# Mutations in a nanobody designed against Bacteroidales protein ninG

Target, protein ninG from Bacteroidales: MNYKAKLDRIFSEYVRLRDSDSNGYGRCISCGKVVFWKDADAGHYVNRKHMSLRFDEKNVNLQCRSCNRFDEGNMIGYNHGLIEKYGDKVISYLDIKRHNISKIGPTEYTVLIKHYQQEVKRLKEQKGL

Starting nanobody (VHH), numbered sequentially along the chain: QVQLQESGGGLVQAGGSLRLSCAKSGRTDSIQATGWFRQAPGKEREFVAAINWYSGRTNYADSVKGRFTILRDKGMNTAYLQMNSLEPEDTAVYYCAAGTLAFLRADDFDFWGQGTQVTVSS

Computed backbone of the complex, before any changes:
Amino acid sequence: MNYKAKLDRIFSEYVRLRDSDSNGYGRCISCGKVVFWKDADAGHYVNRKHMSLRFDEKNVNLQCRSCNRFDEGNMIGYNHGLIEKYGDKVISYLDIKRHNISKIGPTEYTVLIKHYQQEVKRLKEQKGL
Amino acid sequence: QVQLQESGGGLVQAGGSLRLSCAKSGRTDSIQATGWFRQAPGKEREFVAAINWYSGRTNYADSVKGRFTILRDKGMNTAYLQMNSLEPEDTAVYYCAAGTLAFLRADDFDFWGQGTQVTVSS
């Protein structure tokens, strides 16, 4: 079983639901366009190769596919969106954390997968999605 | 649904202070932002202040910056607007609002209270 791939999938679903309203629409973190959550990506500000931030809830936000796939993530827009969403300290938080070493073992993966499965269920029920 | 109940409005002399409260009930787990808007007679509703429920980040209208403070108490599921140095132009019906998005933009608020009157006499 590939725990990382399973967590990637459920974490992406969580992020997109978290960042959507009760009709399933959210604002792209980079450009502010309104998109349906199923048609959006869970985009990373700091590249997903950095394991300390791959599943960090501030590093990963709903992003339209145009920004994520064609404008190299639209990182200037992403920076502005993060500051709007979380405040100006978020950038230094992410810059510091990206240098941390993260080693996620099978037990921790299992706990995280269960946690985000429960969160996805909760968000769908609460938003009627 | 989410229900919002405002309290704390009233009559106060210019220079005085009031504290508004907004209690949230119902399905509140998805709420990420709470804010305050106001509407004076004959004017459109305008943004006053908002707070991100989890991070505590705030946004204020320029007209109230330095005089008003938005606060939240997660345990009481309640937001507050502390209004100091009140002026007659602050007279309005104040509405609590809530939204499920983390941004503090005026058009991202979906749930509204009934409003509470604040009157500032000279």
């Amino acid at each position: 079983m590939n725990y990382k791939a399973k967590l990637d999938r459920i974490f992406s679903e969580y992020v997109r639901l978290r960042d959507s309203d009760s009709n399933g629409y959210g604002r792209c973190i980079s450009c502010g366009k309104v998109v349906f959550w199923k048609d959006a990506d869970a985009g990373h500000y700091v590249n997903r190769k950095h394991m300390s931030l791959r599943f960090d809830e501030k590093n990963v936000n709903l992003q339209c596919r145009s920004c994520n796939r064609f404008d190299e993530g639209n990182m200037i827009g992403y920076n502005h969106g993060l500051i709007e969403k979380y405040g100006d300290k978020v950038i230094s938080y992410l810059d510091i954390k990206r240098h941390n070493i993260s080693k996620i073992g099978p037990t921790e993966y299992t706990v995280l997968i269960k946690h985000y499965q429960q969160e996805v269920k909760r968000l769908k029920e609460q938003k009627g999605l | 649904q989410v229900q919002l109940q405002e309290s704390g409005g009233g009559l106060v002399q210019a220079g005085g202070s009031l504290r508004l409260s907004c209690a949230k009930s119902g399905r509140t787990d998805s709420i990420q932002a709470t804010g305050w808007f106001r509407q004076a007679p004959g004017k459109e509703r305008e943004f006053v202040a908002a707070i991100n429920w989890y991070s505590g980040r705030t946004n204020y209208a320029d007209s109230v910056k330095g005089r008003f403070t938005i606060l939240r108490d997660k345990g009481m599921n309640t937001a507050y607007l502390q209004m100091n140095s009140l002026e007659p132009e602050d007279t309005a019906v104040y509405y609590c609002a809530a939204g499920t998005l983390a941004f503090l933009r005026a058009d991202d608020f979906d749930f509204w209270g009934q409003g509470t009157q604040v009157t500032v006499s000279s």

All structures and changes in binding described here were predicted by computer, not measured in the laboratory.

## Leu101→Phe

The Leu101→Phe mutant, altered in CDR3, scored below the starting design, which remained the incumbent. Leucine had rested against the target's loop residues Ser20 and Asp21. The larger, stiffer ring may have fitted poorly there, but the mutant could not be placed reliably enough to tell.

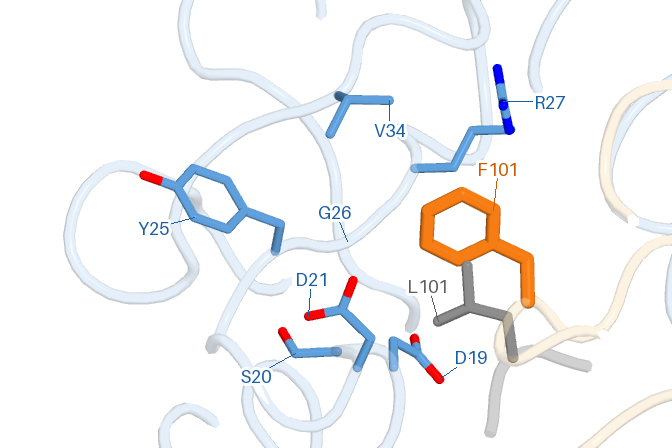
Leu101→Phe, with the old side chain in gray, the new one in orange, and target residues including Ser20, Asp21 and Gly26 in blue. Here and below, any dashes link polar atoms that lie close in one sampled model; only those that persist from model to model count as bonds in the text.

## Thr100→Leu

Thr100→Leu in CDR3 was predicted to be beneficial, and this mutant became the incumbent. Threonine had only grazed the target's Arg18, Ser20, Asp21 and Ser22, whereas leucine packed against Asp21, Ser22 and the helix residue Lys127. The longer nonpolar side chain probably filled space between loop and helix that threonine could not reach. CDR1 also gained contacts: Asp29 met the target's Arg122, and Ser30 formed hydrogen bonds to its Arg122 and Gln126.

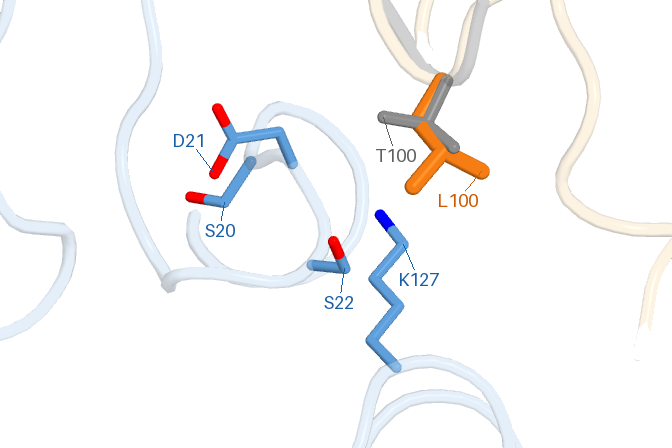
Thr100→Leu beside target residues Ser20, Asp21, Ser22 and Lys127.

## Gln32→Trp and Asp108→Gln

Combining Gln32→Trp in CDR1 with Asp108→Gln in CDR3 gave a mutant that scored far below the incumbent and was discarded. Gln32 had hydrogen-bonded to the backbone of target Arg18, and Asp108 had formed a salt bridge with target Arg27. Tryptophan is a bulky substitute for an amide, and glutamine lacks aspartate's charge, so either mutation could have been responsible. No dependable model of the complex emerged.

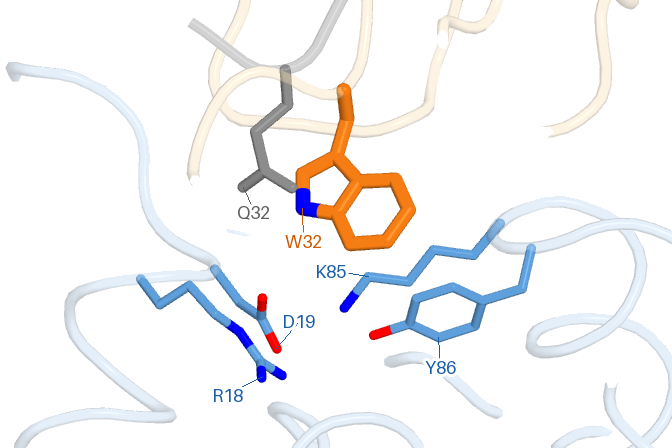
Gln32→Trp with target residues Arg18, Asp19, Lys85 and Tyr86.

## Phe103→Tyr

With Phe103→Tyr in CDR3, the nanobody was predicted to bind more tightly, and the mutation was kept alongside Leu100. Phenylalanine had lain against the target's Arg27, Ile29 and Glu84; tyrosine preserved these contacts and also reached Lys85. Meanwhile, binder Ser55 lost contact with target Tyr86, as did binder Leu101 with target Asp21.

A ring with a polar tip may suit these largely charged surroundings. The contacts explained little, however, since no new hydrogen bond appeared and phenylalanine had also touched Lys85 in the starting design.

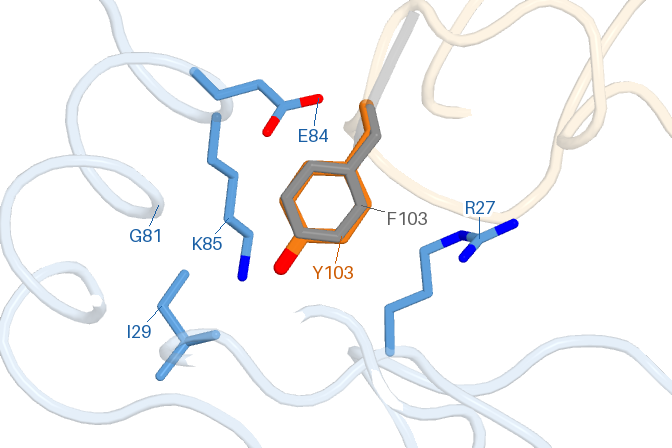
Phe103→Tyr among target residues Arg27, Ile29, Gly81, Glu84 and Lys85.

## Tyr54→Asp

The CDR2 mutation Tyr54→Asp was predicted to be neutral, and the incumbent stayed in place. Neither side chain made a lasting contact with the target, which probably explains why so large a change in size and charge was tolerated. Binder Leu101 picked up a contact with target Gly26, to no evident advantage.

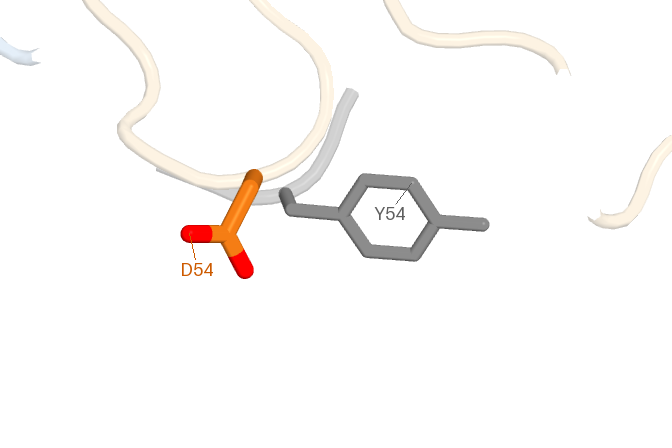
Tyr54→Asp, with no target residue near enough to be drawn.

## Ser30→His and Arg57→Glu

The mutant carrying Ser30→His in CDR1 and Arg57→Glu in CDR2 was predicted to bind more weakly and was dropped. Ser30 had hydrogen-bonded to target Gln126, while Arg57 had leaned on target Glu84 and bonded to its backbone. The mutant docked differently, with His30 packing against and hydrogen-bonding to target Glu108, and Glu57 left without a stable partner. Repulsion between Glu57 and Glu84 may have disfavored the earlier arrangement, though the two mutations' effects could not be separated.

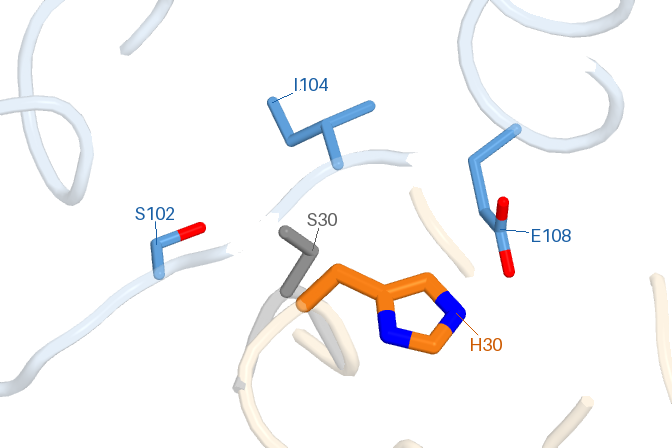
Ser30→His near target residues Ser102, Ile104 and Glu108, with the old binder laid onto the new pose.

## Tyr54→Asp and Asp110→Glu

Paired with Asp110→Glu in CDR3, Tyr54→Asp gave a mutant that scored above the incumbent, and both mutations were carried forward with Leu100 and Tyr103. Binder Asp110 had sat near the similarly charged target Asp21. Glutamate remained near that charge but, being one methylene longer, formed hydrogen bonds to the backbone and side chain of target Ser22. Binder Leu101 also regained its contact with Asp21.

Asp54 still had no steady partner and had been neutral alone on the same background, so the gain most likely came from Glu110.

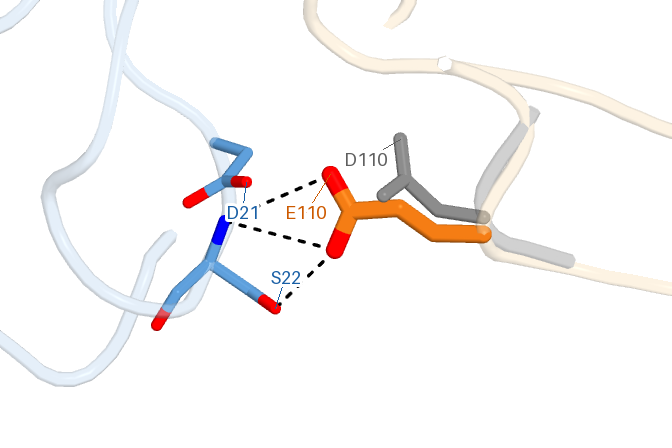
Asp110→Glu next to target residues Asp21 and Ser22.

## Arg57→Gln

Arg57→Gln in CDR2 was predicted to be strongly deleterious and was rejected. Arginine had packed against target Glu84 and hydrogen-bonded to its backbone, near the end of a helix; with glutamine, the nanobody's placement became uncertain. Glutamine can also donate hydrogen bonds, so this single mutation suggested a need for arginine's reach or positive charge, which suits both an acidic neighbor and the exposed carbonyls at a helix's C-terminal end.

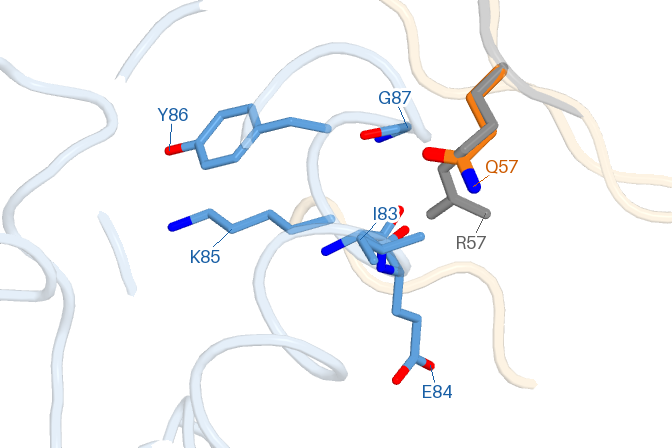
Arg57→Gln laid onto the earlier design's pose, beside target residues Ile83 through Gly87.

## Gln32→Tyr and Arg105→Asn

Together, Gln32→Tyr in CDR1 and Arg105→Asn in CDR3 scored far below the incumbent, and neither was kept. Tyr32 touched target Arg18 but lacked glutamine's hydrogen bond to its backbone. Arg105 had formed a salt bridge with target Glu84 while lying against target Arg27, despite their shared charge; Asn105 offered only a hydrogen bond to Glu84.

Elsewhere, binder Asp29 traded its hydrogen bond to target Gln126 for packing on Arg122, Leu101 shifted from target Asp21 to Asp19, and Tyr103 lost target Ile29. These changes apparently outweighed any relief from separating two positive charges, although neither mutation could be singled out.

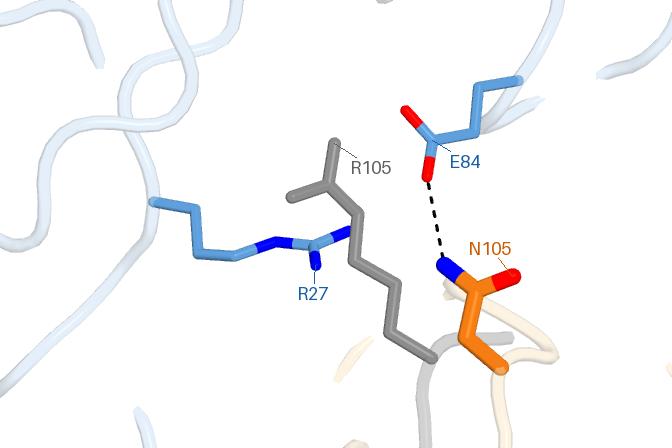
Arg105→Asn with target residues Arg27 and Glu84.

## Ala102→Gly and Glu110→Lys

The CDR3 mutations Ala102→Gly and Glu110→Lys gave a nanobody predicted to bind much more weakly, so the incumbent stood. Ala102 had touched target Lys85, and Glu110 had bonded to target Ser22. Glycine removes a methyl group and may loosen the loop, while lysine cannot accept hydrogen bonds as glutamate does. Any attraction between lysine and target Asp21 was not enough to rescue the pair, but without a trustworthy structure the cause remained open.

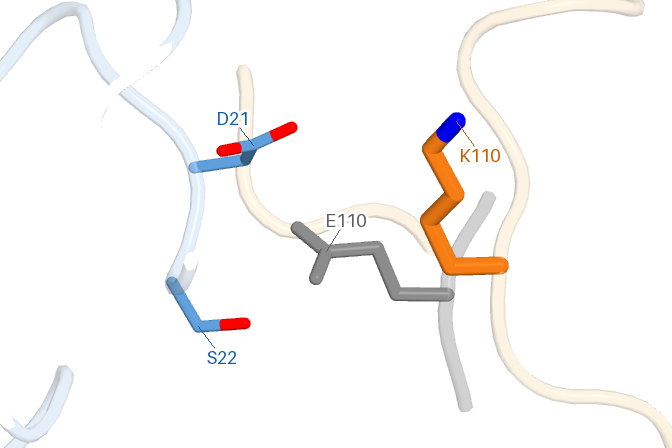
Glu110→Lys beside target residues Asp21 and Ser22.

## Asp107→Leu

Asp107→Leu in CDR3 scored far below the incumbent and was set aside. The aspartate had only brushed target Arg27, yet the mutant had no well-defined binding mode, so direct contacts did not explain the loss. The acid may have supported the loop's shape or helped offset the neighboring charges of binder Arg105 and target Arg27.

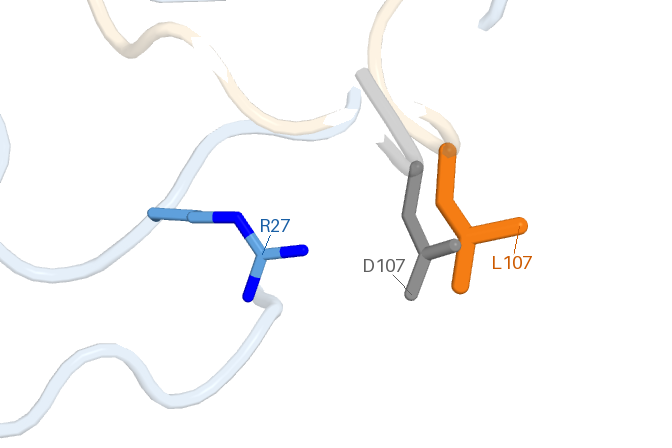
Asp107→Leu laid onto the earlier design's pose, with target Arg27.

## Asn52→Asp

The prediction for Asn52→Asp in CDR2 was strongly deleterious, and asparagine was retained. It had hydrogen-bonded to the backbone of target Lys85, whereas the mutant could not be docked with confidence. Aspartate has nearly the same shape but lacks the amide's donor group. It probably lost that bond while bringing a negative charge toward a backbone carbonyl.

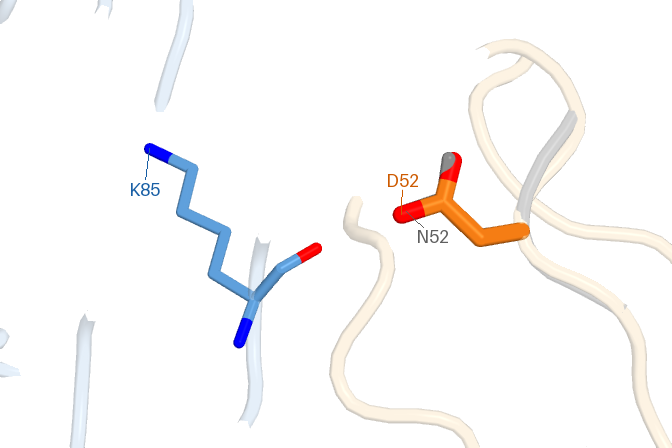
Asn52→Asp laid onto the earlier design's pose, next to target Lys85.

## Arg57→Ile and Asp108→Tyr

A mutant with Arg57→Ile in CDR2 and Asp108→Tyr in CDR3 was predicted to bind far more weakly and went no further. Isoleucine's side chain cannot reproduce arginine's hydrogen bond to the backbone of target Glu84, nor can tyrosine replace aspartate's salt bridge with target Arg27. Either loss might have sufficed, but the modelled complex was too uncertain to interpret.

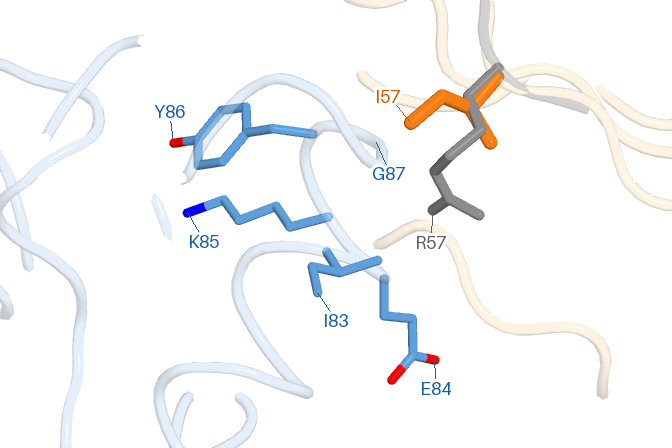
Arg57→Ile laid onto the earlier design's pose, with target residues Ile83 through Gly87.

## Ser30→Leu

On its own, Ser30→Leu in CDR1 scored far below the incumbent and was not adopted. Leucine packed against the target's Gln126 and Lys127 but gave up serine's hydrogen bond to Gln126. Binder Asp29 also lost its bond to Gln126, Gln32 lost its bond to the backbone of target Arg18, and Tyr103 parted from target Ile29. The added bulk seems to have displaced CDR1, disrupting polar contacts that the new packing could not make up for.

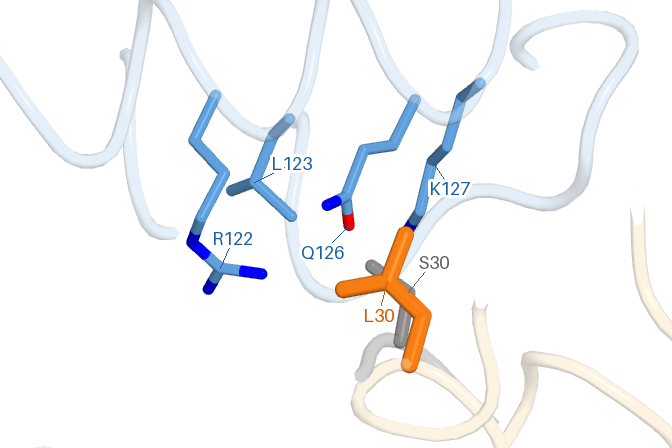
Ser30→Leu near target residues Arg122, Leu123, Gln126 and Lys127.

## Arg57→Lys and Tyr103→Phe

Arg57→Lys in CDR2, combined with the CDR3 reversion Tyr103→Phe, was predicted to be highly deleterious, leaving the incumbent unchanged. Arg57 had engaged target Glu84, and Tyr103 had covered the target's Arg27, Ile29 and Glu84; the mutant yielded no convincing complex. Phenylalanine had earlier scored below tyrosine but still allowed a defined interface. This hinted that lysine's charge could not stand in for arginine's guanidinium group, although lysine was never tested alone.

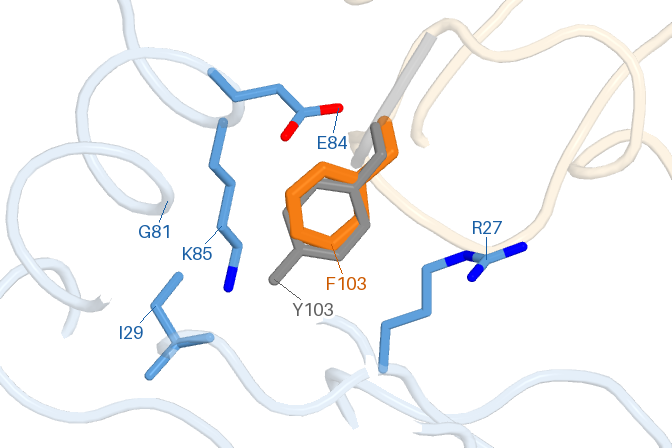
Tyr103→Phe laid onto the earlier design's pose, among target residues Arg27, Ile29, Gly81, Glu84 and Lys85.

## The final design and what the predictions favor

The best design carried Tyr54→Asp, Thr100→Leu, Phe103→Tyr and Asp110→Glu. It scored far above the starting nanobody, and its interface was predicted with confidence.

Final sequence: QVQLQESGGGLVQAGGSLRLSCAKSGRTDSIQATGWFRQAPGKEREFVAAINWDSGRTNYADSVKGRFTILRDKGMNTAYLQMNSLEPEDTAVYYCAAGLLAYLRADDFEFWGQGTQVTVSS

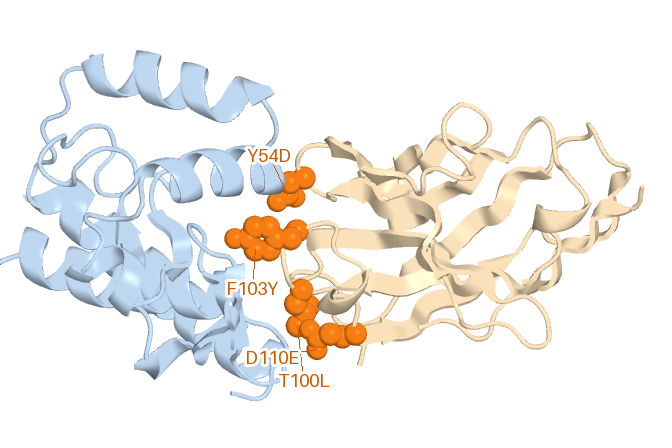
The whole final complex, with the target in pale blue, the binder in pale orange, and side chains that differ from the start as orange spheres.

In CDR3, the predictions favored modest extensions of existing side chains: leucine at 100 to span the target's Asp21, Ser22 and Lys127, tyrosine at 103 over its Arg27, Ile29 and Glu84, and probably glutamate at 110 to reach its Ser22. Leucine was preferred to phenylalanine at 101. Binder Ala102 on target Lys85, and the salt bridges from Arg105 to target Glu84 and Asp108 to target Arg27, looked worth keeping, though they were changed only in double mutants.

In the other loops, the predictions favored specific hydrogen-bonding groups: arginine at 57 and asparagine at 52 for the target backbone at Glu84 and Lys85, and a small serine at 30, beside Asp29, for target Gln126. Binder Gln32, bonded to the backbone of target Arg18, was supported less directly. Position 54 accepted either tyrosine or aspartate.

The predictions argued against trading these polar contacts for hydrophobic bulk, and against assuming that a similar shape makes a safe substitute, as at position 52. They also favored keeping the binder's Asp107, whose replacement by leucine was very costly even though it scarcely met the target.